The target is ribose 1,5-bisphosphate phosphokinase from Aestuariispira, possibly a single domain of it: MTQQQEGTLVLVVGPSGSGKDSLIRAVRERLAGDSRFHFAKRVITRAEHDGIEDHIHTTMDGFQLSEEGNAFLLHWHAHGHAYGIPGHIRHVLEMGQHVIVNVSRGVIEQAMAQYGHVRVIAVQASLETAFKRLKERGRESEEEIAQRLKRYDFPIPAIANVFQVDNDGSFDDAVTCFTEFLFELA

The starting design is a 65-residue minibinder: MEKEEIKEILKEAKRYRKQIEFAVKEYKKNGAEFWFEVLIAIAKKYPGARKEVIELLKELEKENQ

Co-folded model of the target and the binder:
Amino acid sequence: MTQQQEGTLVLVVGPSGSGKDSLIRAVRERLAGDSRFHFAKRVITRAEHDGIEDHIHTTMDGFQLSEEGNAFLLHWHAHGHAYGIPGHIRHVLEMGQHVIVNVSRGVIEQAMAQYGHVRVIAVQASLETAFKRLKERGRESEEEIAQRLKRYDFPIPAIANVFQVDNDGSFDDAVTCFTEFLFELA
Amino acid sequence: MEKEEIKEILKEAKRYRKQIEFAVKEYKKNGAEFWFEVLIAIAKKYPGARKEVIELLKELEKENQ
């Protein structure tokens, strides 16, 4: 009872078009029922759902109040929206479960300052693959997609222990790679 | 000075009551544990909300039994 090892907080990062959310969902499904792993839901002020991520919605006012009351383990702002990881995730980690969560790479230093067992999974895809995936969504012109991809910035703090998952080729291989990494934590 | 203090208390109450109503509505809609955390956070942040939040938490727990 008194000598439980704490779980690892696994931060999954990657640019738009990398397939990060689809990959997390597939890994979650493969690991369904495995009590070693907890896939955290994010709290997001964006109301629209793409059908891939299961998140908790709130308004910007609700988010700000929650932030002021320290209801988040981690929180950040991006693209006119706010994102948070619920504070109870600290308890999940303390009970020894590994937590997997989708975050902005800008949050990595915040997480490492607050918690001692942090690992980073960087989901990678070539610009060609990212372009193809964004085009298949059908909401943007090819020129708009190209402009978005020119502004991609992938710096990850040098102190982070990063595991790279290649999502350019076989999706099943990427899911297996991700899953095998998680089994090595256990 | 006292008049300004009263204005701030009322403004604060208007803000947190709105957020309490939102959190209760969301909890009844989807059952997400996060909304209990939000109610607890409001009670910790705003002493004026504490009694109301405690009563709400008790009521929500009974409805889940």

The site on the target combines helical residues (Gly62, Leu65, Ser66, Glu68, Gly69, His88), Pro86 in a strand, and loop residues (Lys41, Val43, Ile56, Thr58, Thr59, Asn70, Ala71, Phe72). All structures and binding outcomes here are model predictions, not experimental measurements. Each mutant is made from the current lead and compared with it.

The first mutant, K11E with V38L, outperforms the starting design in silico and becomes the current lead. The start has no reliably predicted binding mode, whereas Leu38, in the binder's second helix, now rests against target Ser66 and Gly69. Glu11, in the first helix, makes no lasting contact. The larger side chain at 38 may help seat the binder, but the two mutations are not tested separately.

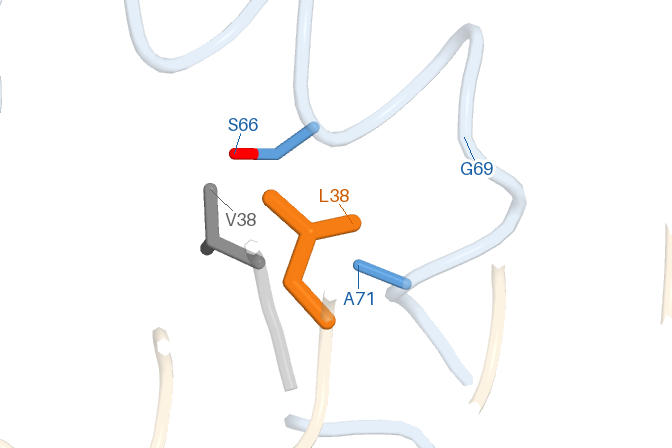
V38L near target Ser66, Gly69 and Ala71, with the old side chain in gray, the new one in orange and target residues in blue. Throughout, dashed lines are the polar contacts of just the one model drawn; the text counts only contacts that most of the models share.

F22N, in the first helix, leaves predicted performance about the same and is not kept. Phe22 lies against target Gly62 and Leu65, while the small, polar Asn22 has no persistent partner. The binder shifts, giving up contacts with target Glu68, Ala71 and Pro86 but reaching Ile56 and forming a salt bridge from its Arg15 to target Asp61. These exchanges may offset one another.

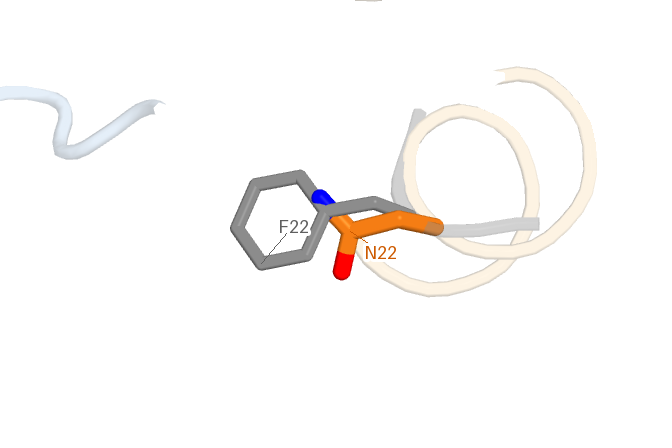
F22N, with the old binder laid onto the new pose and no target residue close enough to draw.

With E37Y, the mutant outperforms the current lead by a wide margin in silico and replaces it. Glu37, in the second helix, both touches and hydrogen-bonds to target His88. Tyr37 keeps the contact without the hydrogen bond, and binder Ala32 gains a contact with target Ile56. A broad aromatic ring probably suits the histidine better than a carboxylate, which is costly to remove from water.

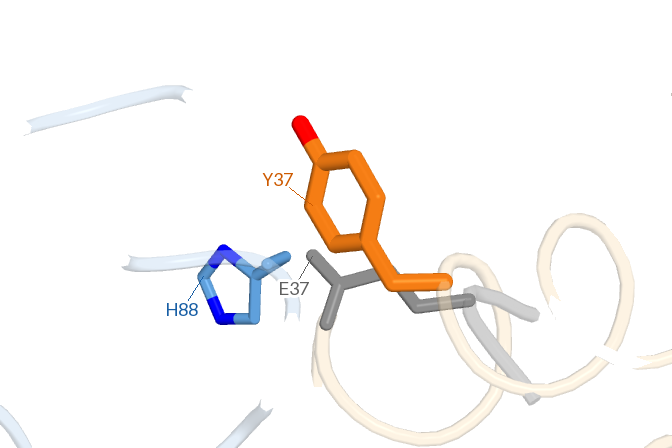
E37Y beside target His88.

Q19Y together with I42H underperforms severely in silico and is discarded. In the current lead, Gln19 in the first helix lies against target Leu65 and Glu68, and Ile42 in the second grazes Gly69. The mutant has no dependable placement on the target. Either ring could crowd this target helix, or losing Ile42 could disturb the binder's own packing.

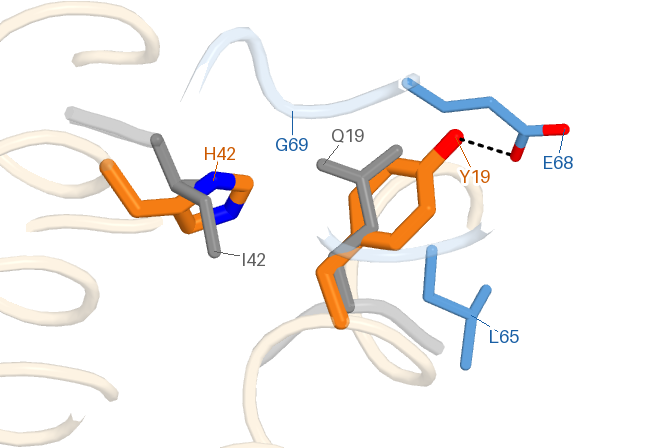
Q19Y and I42H, with target Leu65, Glu68 and Gly69.

The W35Y mutant outperforms the current lead in silico and is carried forward. Trp35, in the second helix, spans target Ile56 and Thr58, whereas the smaller Tyr35 touches only Ile56. The contacts alone do not explain the gain.

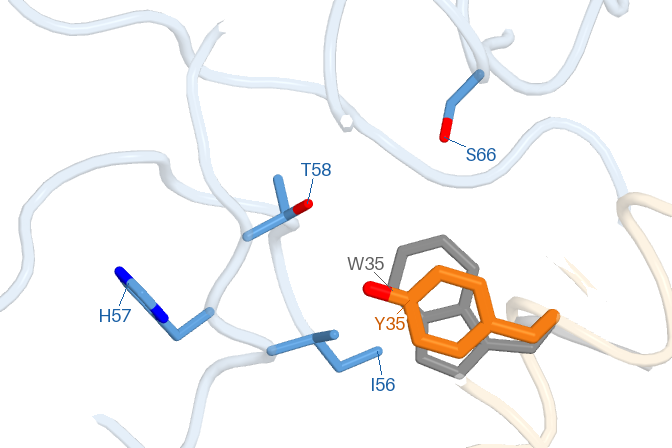
W35Y, with target Ile56, His57, Thr58 and Ser66.

The next mutant combines A32E, Y35W, L38A and G48A; it outperforms in silico and becomes the current lead. In the loop before the second helix, Ala32 only brushes target Ile56, while Glu32 lies against it and forms a salt bridge with target Lys41. The restored Trp35 meets target Thr58 instead of Ile56. Ala38 gives up the leucine's contacts with target Ser66 and Gly69 and only skims Ala71. Binder Lys45 now reaches Gly69, and binder Phe34 leaves Ser66.

Position 48, in the third helix, stays off the interface, although alanine generally favors a helix more than glycine does. The new charge pair and the reduced bulk at 38 are both plausible contributors, but this mutant cannot separate them.

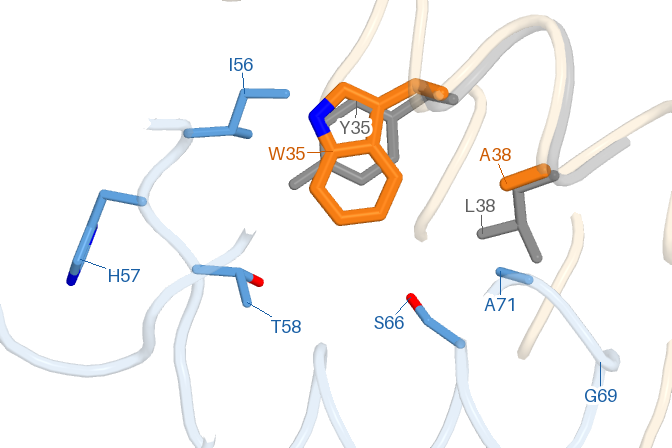
Y35W and L38A, with target Ile56, His57, Thr58, Ser66, Gly69 and Ala71.

E2S makes no appreciable difference in silico and is not retained. Neither side chain at this position, in the binder's N-terminal loop, engages the target.

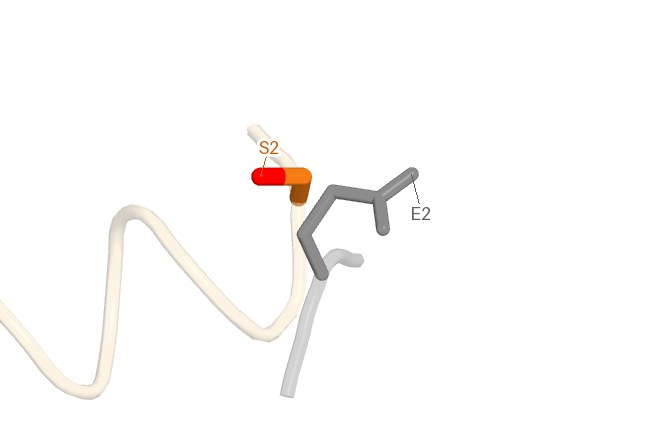
E2S, with no target residue near enough to be shown.

F34L underperforms in silico, so Phe34 stays. From the second helix, its ring fills a hydrophobic patch formed by target Val43, Ile56, Ala71, Phe72 and Pro86. Leu34 no longer reaches Ala71 or Phe72, and the contacts of binder Trp35 with Thr58 and binder Lys45 with Gly69 also lapse. Hydrophobicity alone appears insufficient here; the patch seems to need the size and flat shape of the ring.

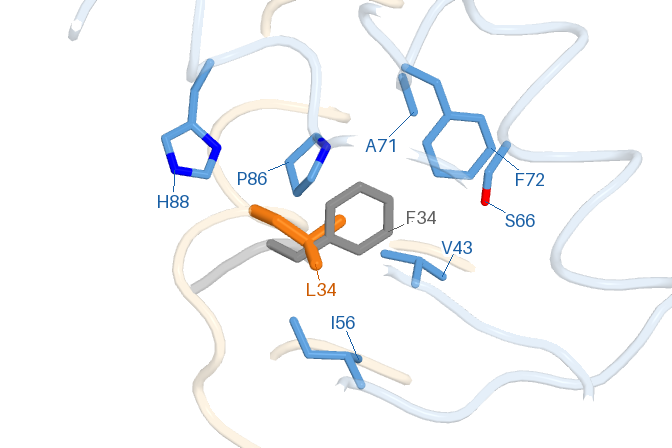
F34L among target Val43, Ile56, Ser66, Ala71, Phe72, Pro86 and His88.

Pairing Q19I with A41Q gives a mutant that underperforms heavily in silico and is set aside. Ile19 keeps the glutamine's contacts with target Leu65 and Glu68. Binder Ala41, in the second helix, lightly touches target Gly69, Asn70 and Ala71, whereas Gln41 sits against Asn70 and hydrogen-bonds to its backbone. Binder Arg15 gains a salt bridge with target Glu68, but binder Lys45 loses Gly69. The new polar bonds do not rescue the design, perhaps because the longer residue at 41 holds the helix away, although Ile19 could equally be responsible.

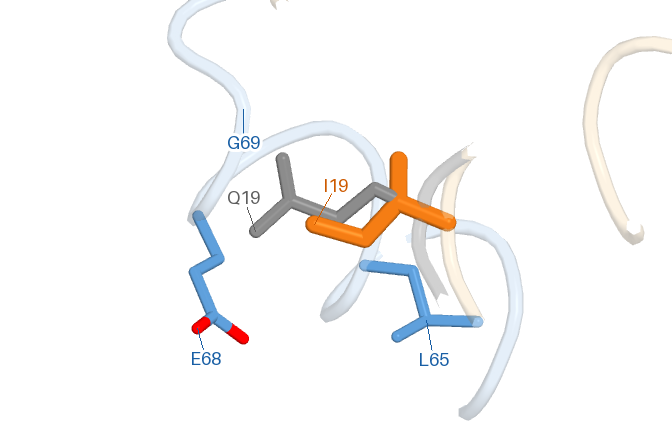
Q19I, with target Leu65, Glu68 and Gly69.

On its own, the reversal A38L underperforms in silico, and alanine is retained. Leu38 regains target Ser66 and Gly69 and presses more fully on Ala71, yet binder Lys45 again loses Gly69. In this background, the small side chain probably lets the second helix settle closer to the target. Leucine's place in the earlier improvement therefore does not make it the best choice here.

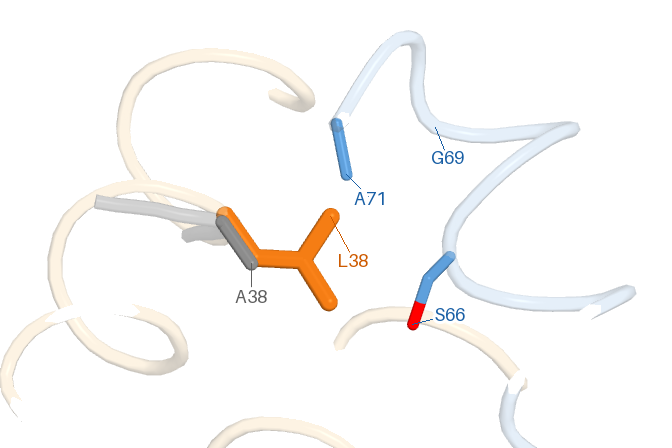
A38L facing target Ser66, Gly69 and Ala71.

Performance in silico is essentially unchanged by N30T, which is not adopted. This position in the first helix has no stable target contact as either asparagine or threonine.

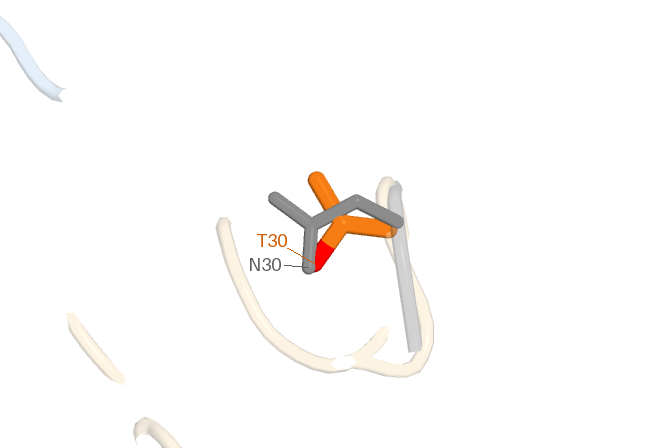
N30T, with no target residue within drawing distance.

The mutant carrying K18L, F34I, A41H and I42S underperforms by a large margin in silico and is dropped. Leu18, in the first helix, touches target Leu65 more firmly than lysine does. Ile34, however, retains only Phe72 and Pro86 of the hydrophobic patch. His41 merely skims target Gly69 and Asn70, Ser42 has no lasting partner, and binder Lys45 loses Gly69. Gains elsewhere, including the salt bridge from binder Arg15 to target Glu68, do not compensate. Removing the ring at 34 probably contributes, given the F34L result, but its share is unknown.

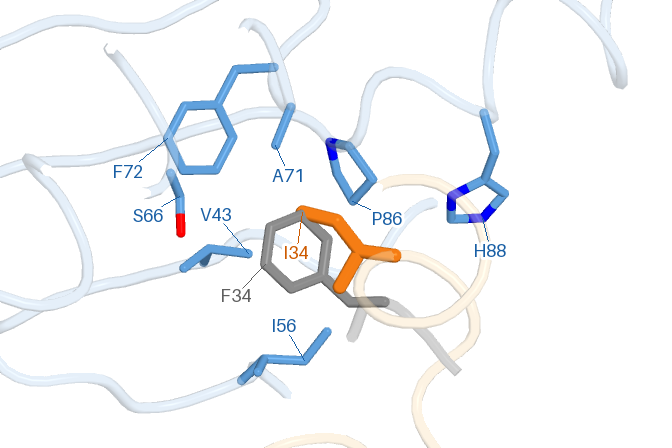
F34I, with target Val43, Ile56, Ser66, Ala71, Phe72, Pro86 and His88.

Q19P with F22D strongly underperforms in silico and is not kept. Pro19 holds target Leu65 but loses Glu68, and Asp22 loses both Gly62 and Leu65. The binder moves, separating its Phe34 from target Ala71 and breaking the hydrogen bond from its Lys45 to the backbone of target Glu68. Proline may distort the first helix, and aspartate is a poor match for a leucine surface. Since F22N is tolerated in an earlier background, loss of the ring alone seems an unlikely explanation.

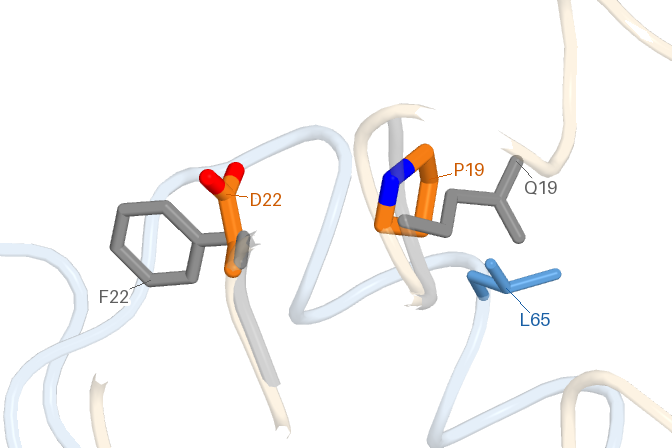
Q19P and F22D near target Leu65, with the old binder laid onto the new pose.

K45R performs on a par with the current lead in silico, and lysine remains. Lys45, in the second helix, hydrogen-bonds to the backbone of target Glu68 and lies against Gly69. Arg45 only grazes Glu68, Gly69 and Asn70, suggesting that the hydrogen bond is not essential.

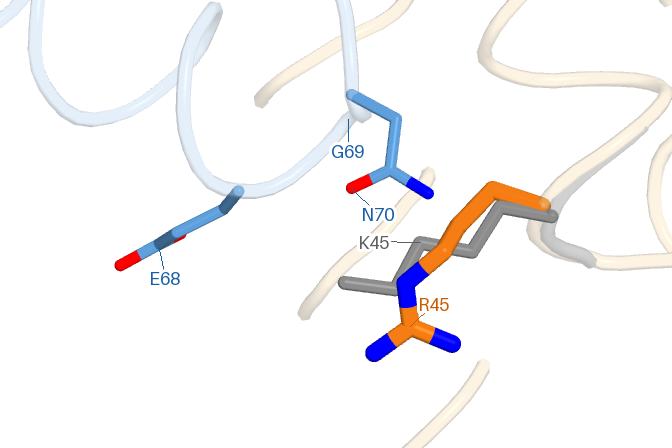
K45R, with target Glu68, Gly69 and Asn70.

K45H likewise neither outperforms nor underperforms in silico and is not taken forward. His45 preserves both lysine interactions and adds target Asn70, while binder Gln19 gains a hydrogen bond to the backbone of Gly69. This position appears to accept varied polar side chains without rewarding extra contacts.

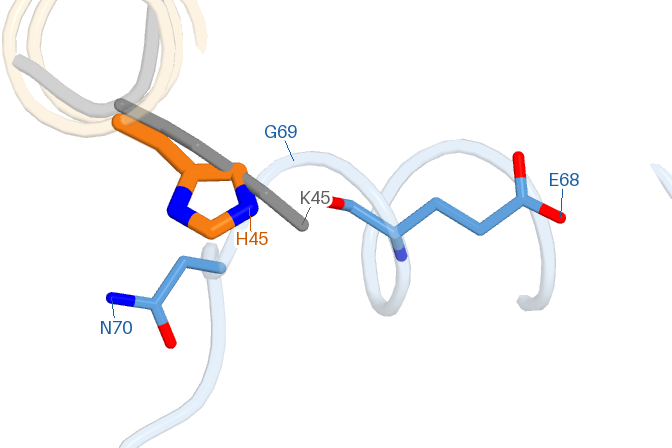
K45H, with target Glu68, Gly69 and Asn70.

Repeated in the present background, W35Y roughly matches the current lead in silico, so Trp35 stays. Tyr35 trades target Thr58 for Ile56, and binder Phe34 regains Ser66. The earlier advantage of tyrosine thus appears to depend on its neighbors, possibly because binder Glu32 now covers Ile56.

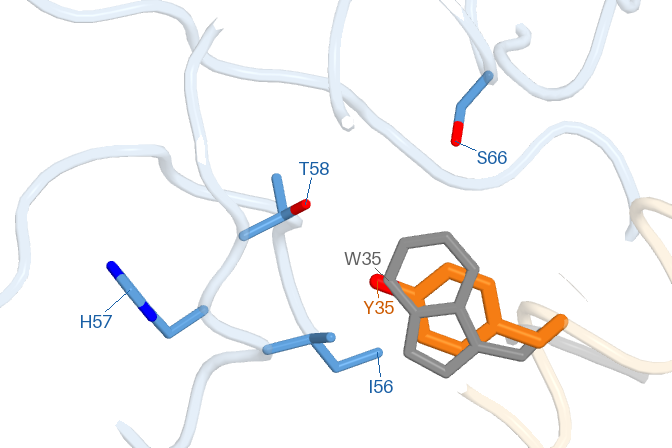
W35Y beside target Ile56, His57, Thr58 and Ser66.

The best design overall differs from the start by K11E, A32E, E37Y, V38A and G48A. It far outperforms the start in silico and has a confidently predicted interface. Its sequence is: MEKEEIKEILEEAKRYRKQIEFAVKEYKKNGEEFWFYALIAIAKKYPAARKEVIELLKELEKENQ

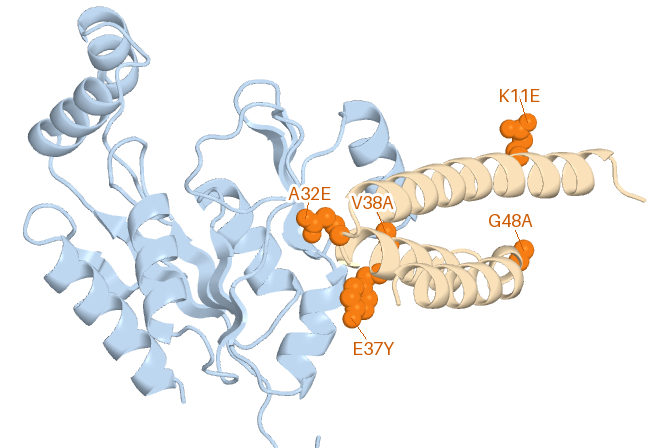
The final complex, with the target in pale blue, the binder in pale orange and side chains that differ from the start as orange spheres.

For this target, the predictions favor an interface built on the binder's second helix. Phenylalanine at 34 covers the target's Val43, Ile56, Ala71, Phe72 and Pro86 patch, tyrosine at 37 meets His88, and either tryptophan or tyrosine serves at 35. Alanine is preferred to leucine at 38 in the final background, and lysine, arginine or histidine fits at 45, near target Glu68 and Gly69. Binder Glu32 complements target Lys41, though its benefit is not isolated. Gln19 and Phe22 of the first helix cover target Leu65, with Phe22 replaceable by asparagine in an early design.

The predictions disfavor leucine in place of the ring at 34 and glutamate at 37. Replacing binder Gln19 or Ile42, enlarging Ala41, or introducing Ile34 or Asp22 also warrants caution, although each is seen only in combination with other mutations. Additional contacts and salt bridges do not by themselves improve predicted binding; a close fit against this surface appears to matter more.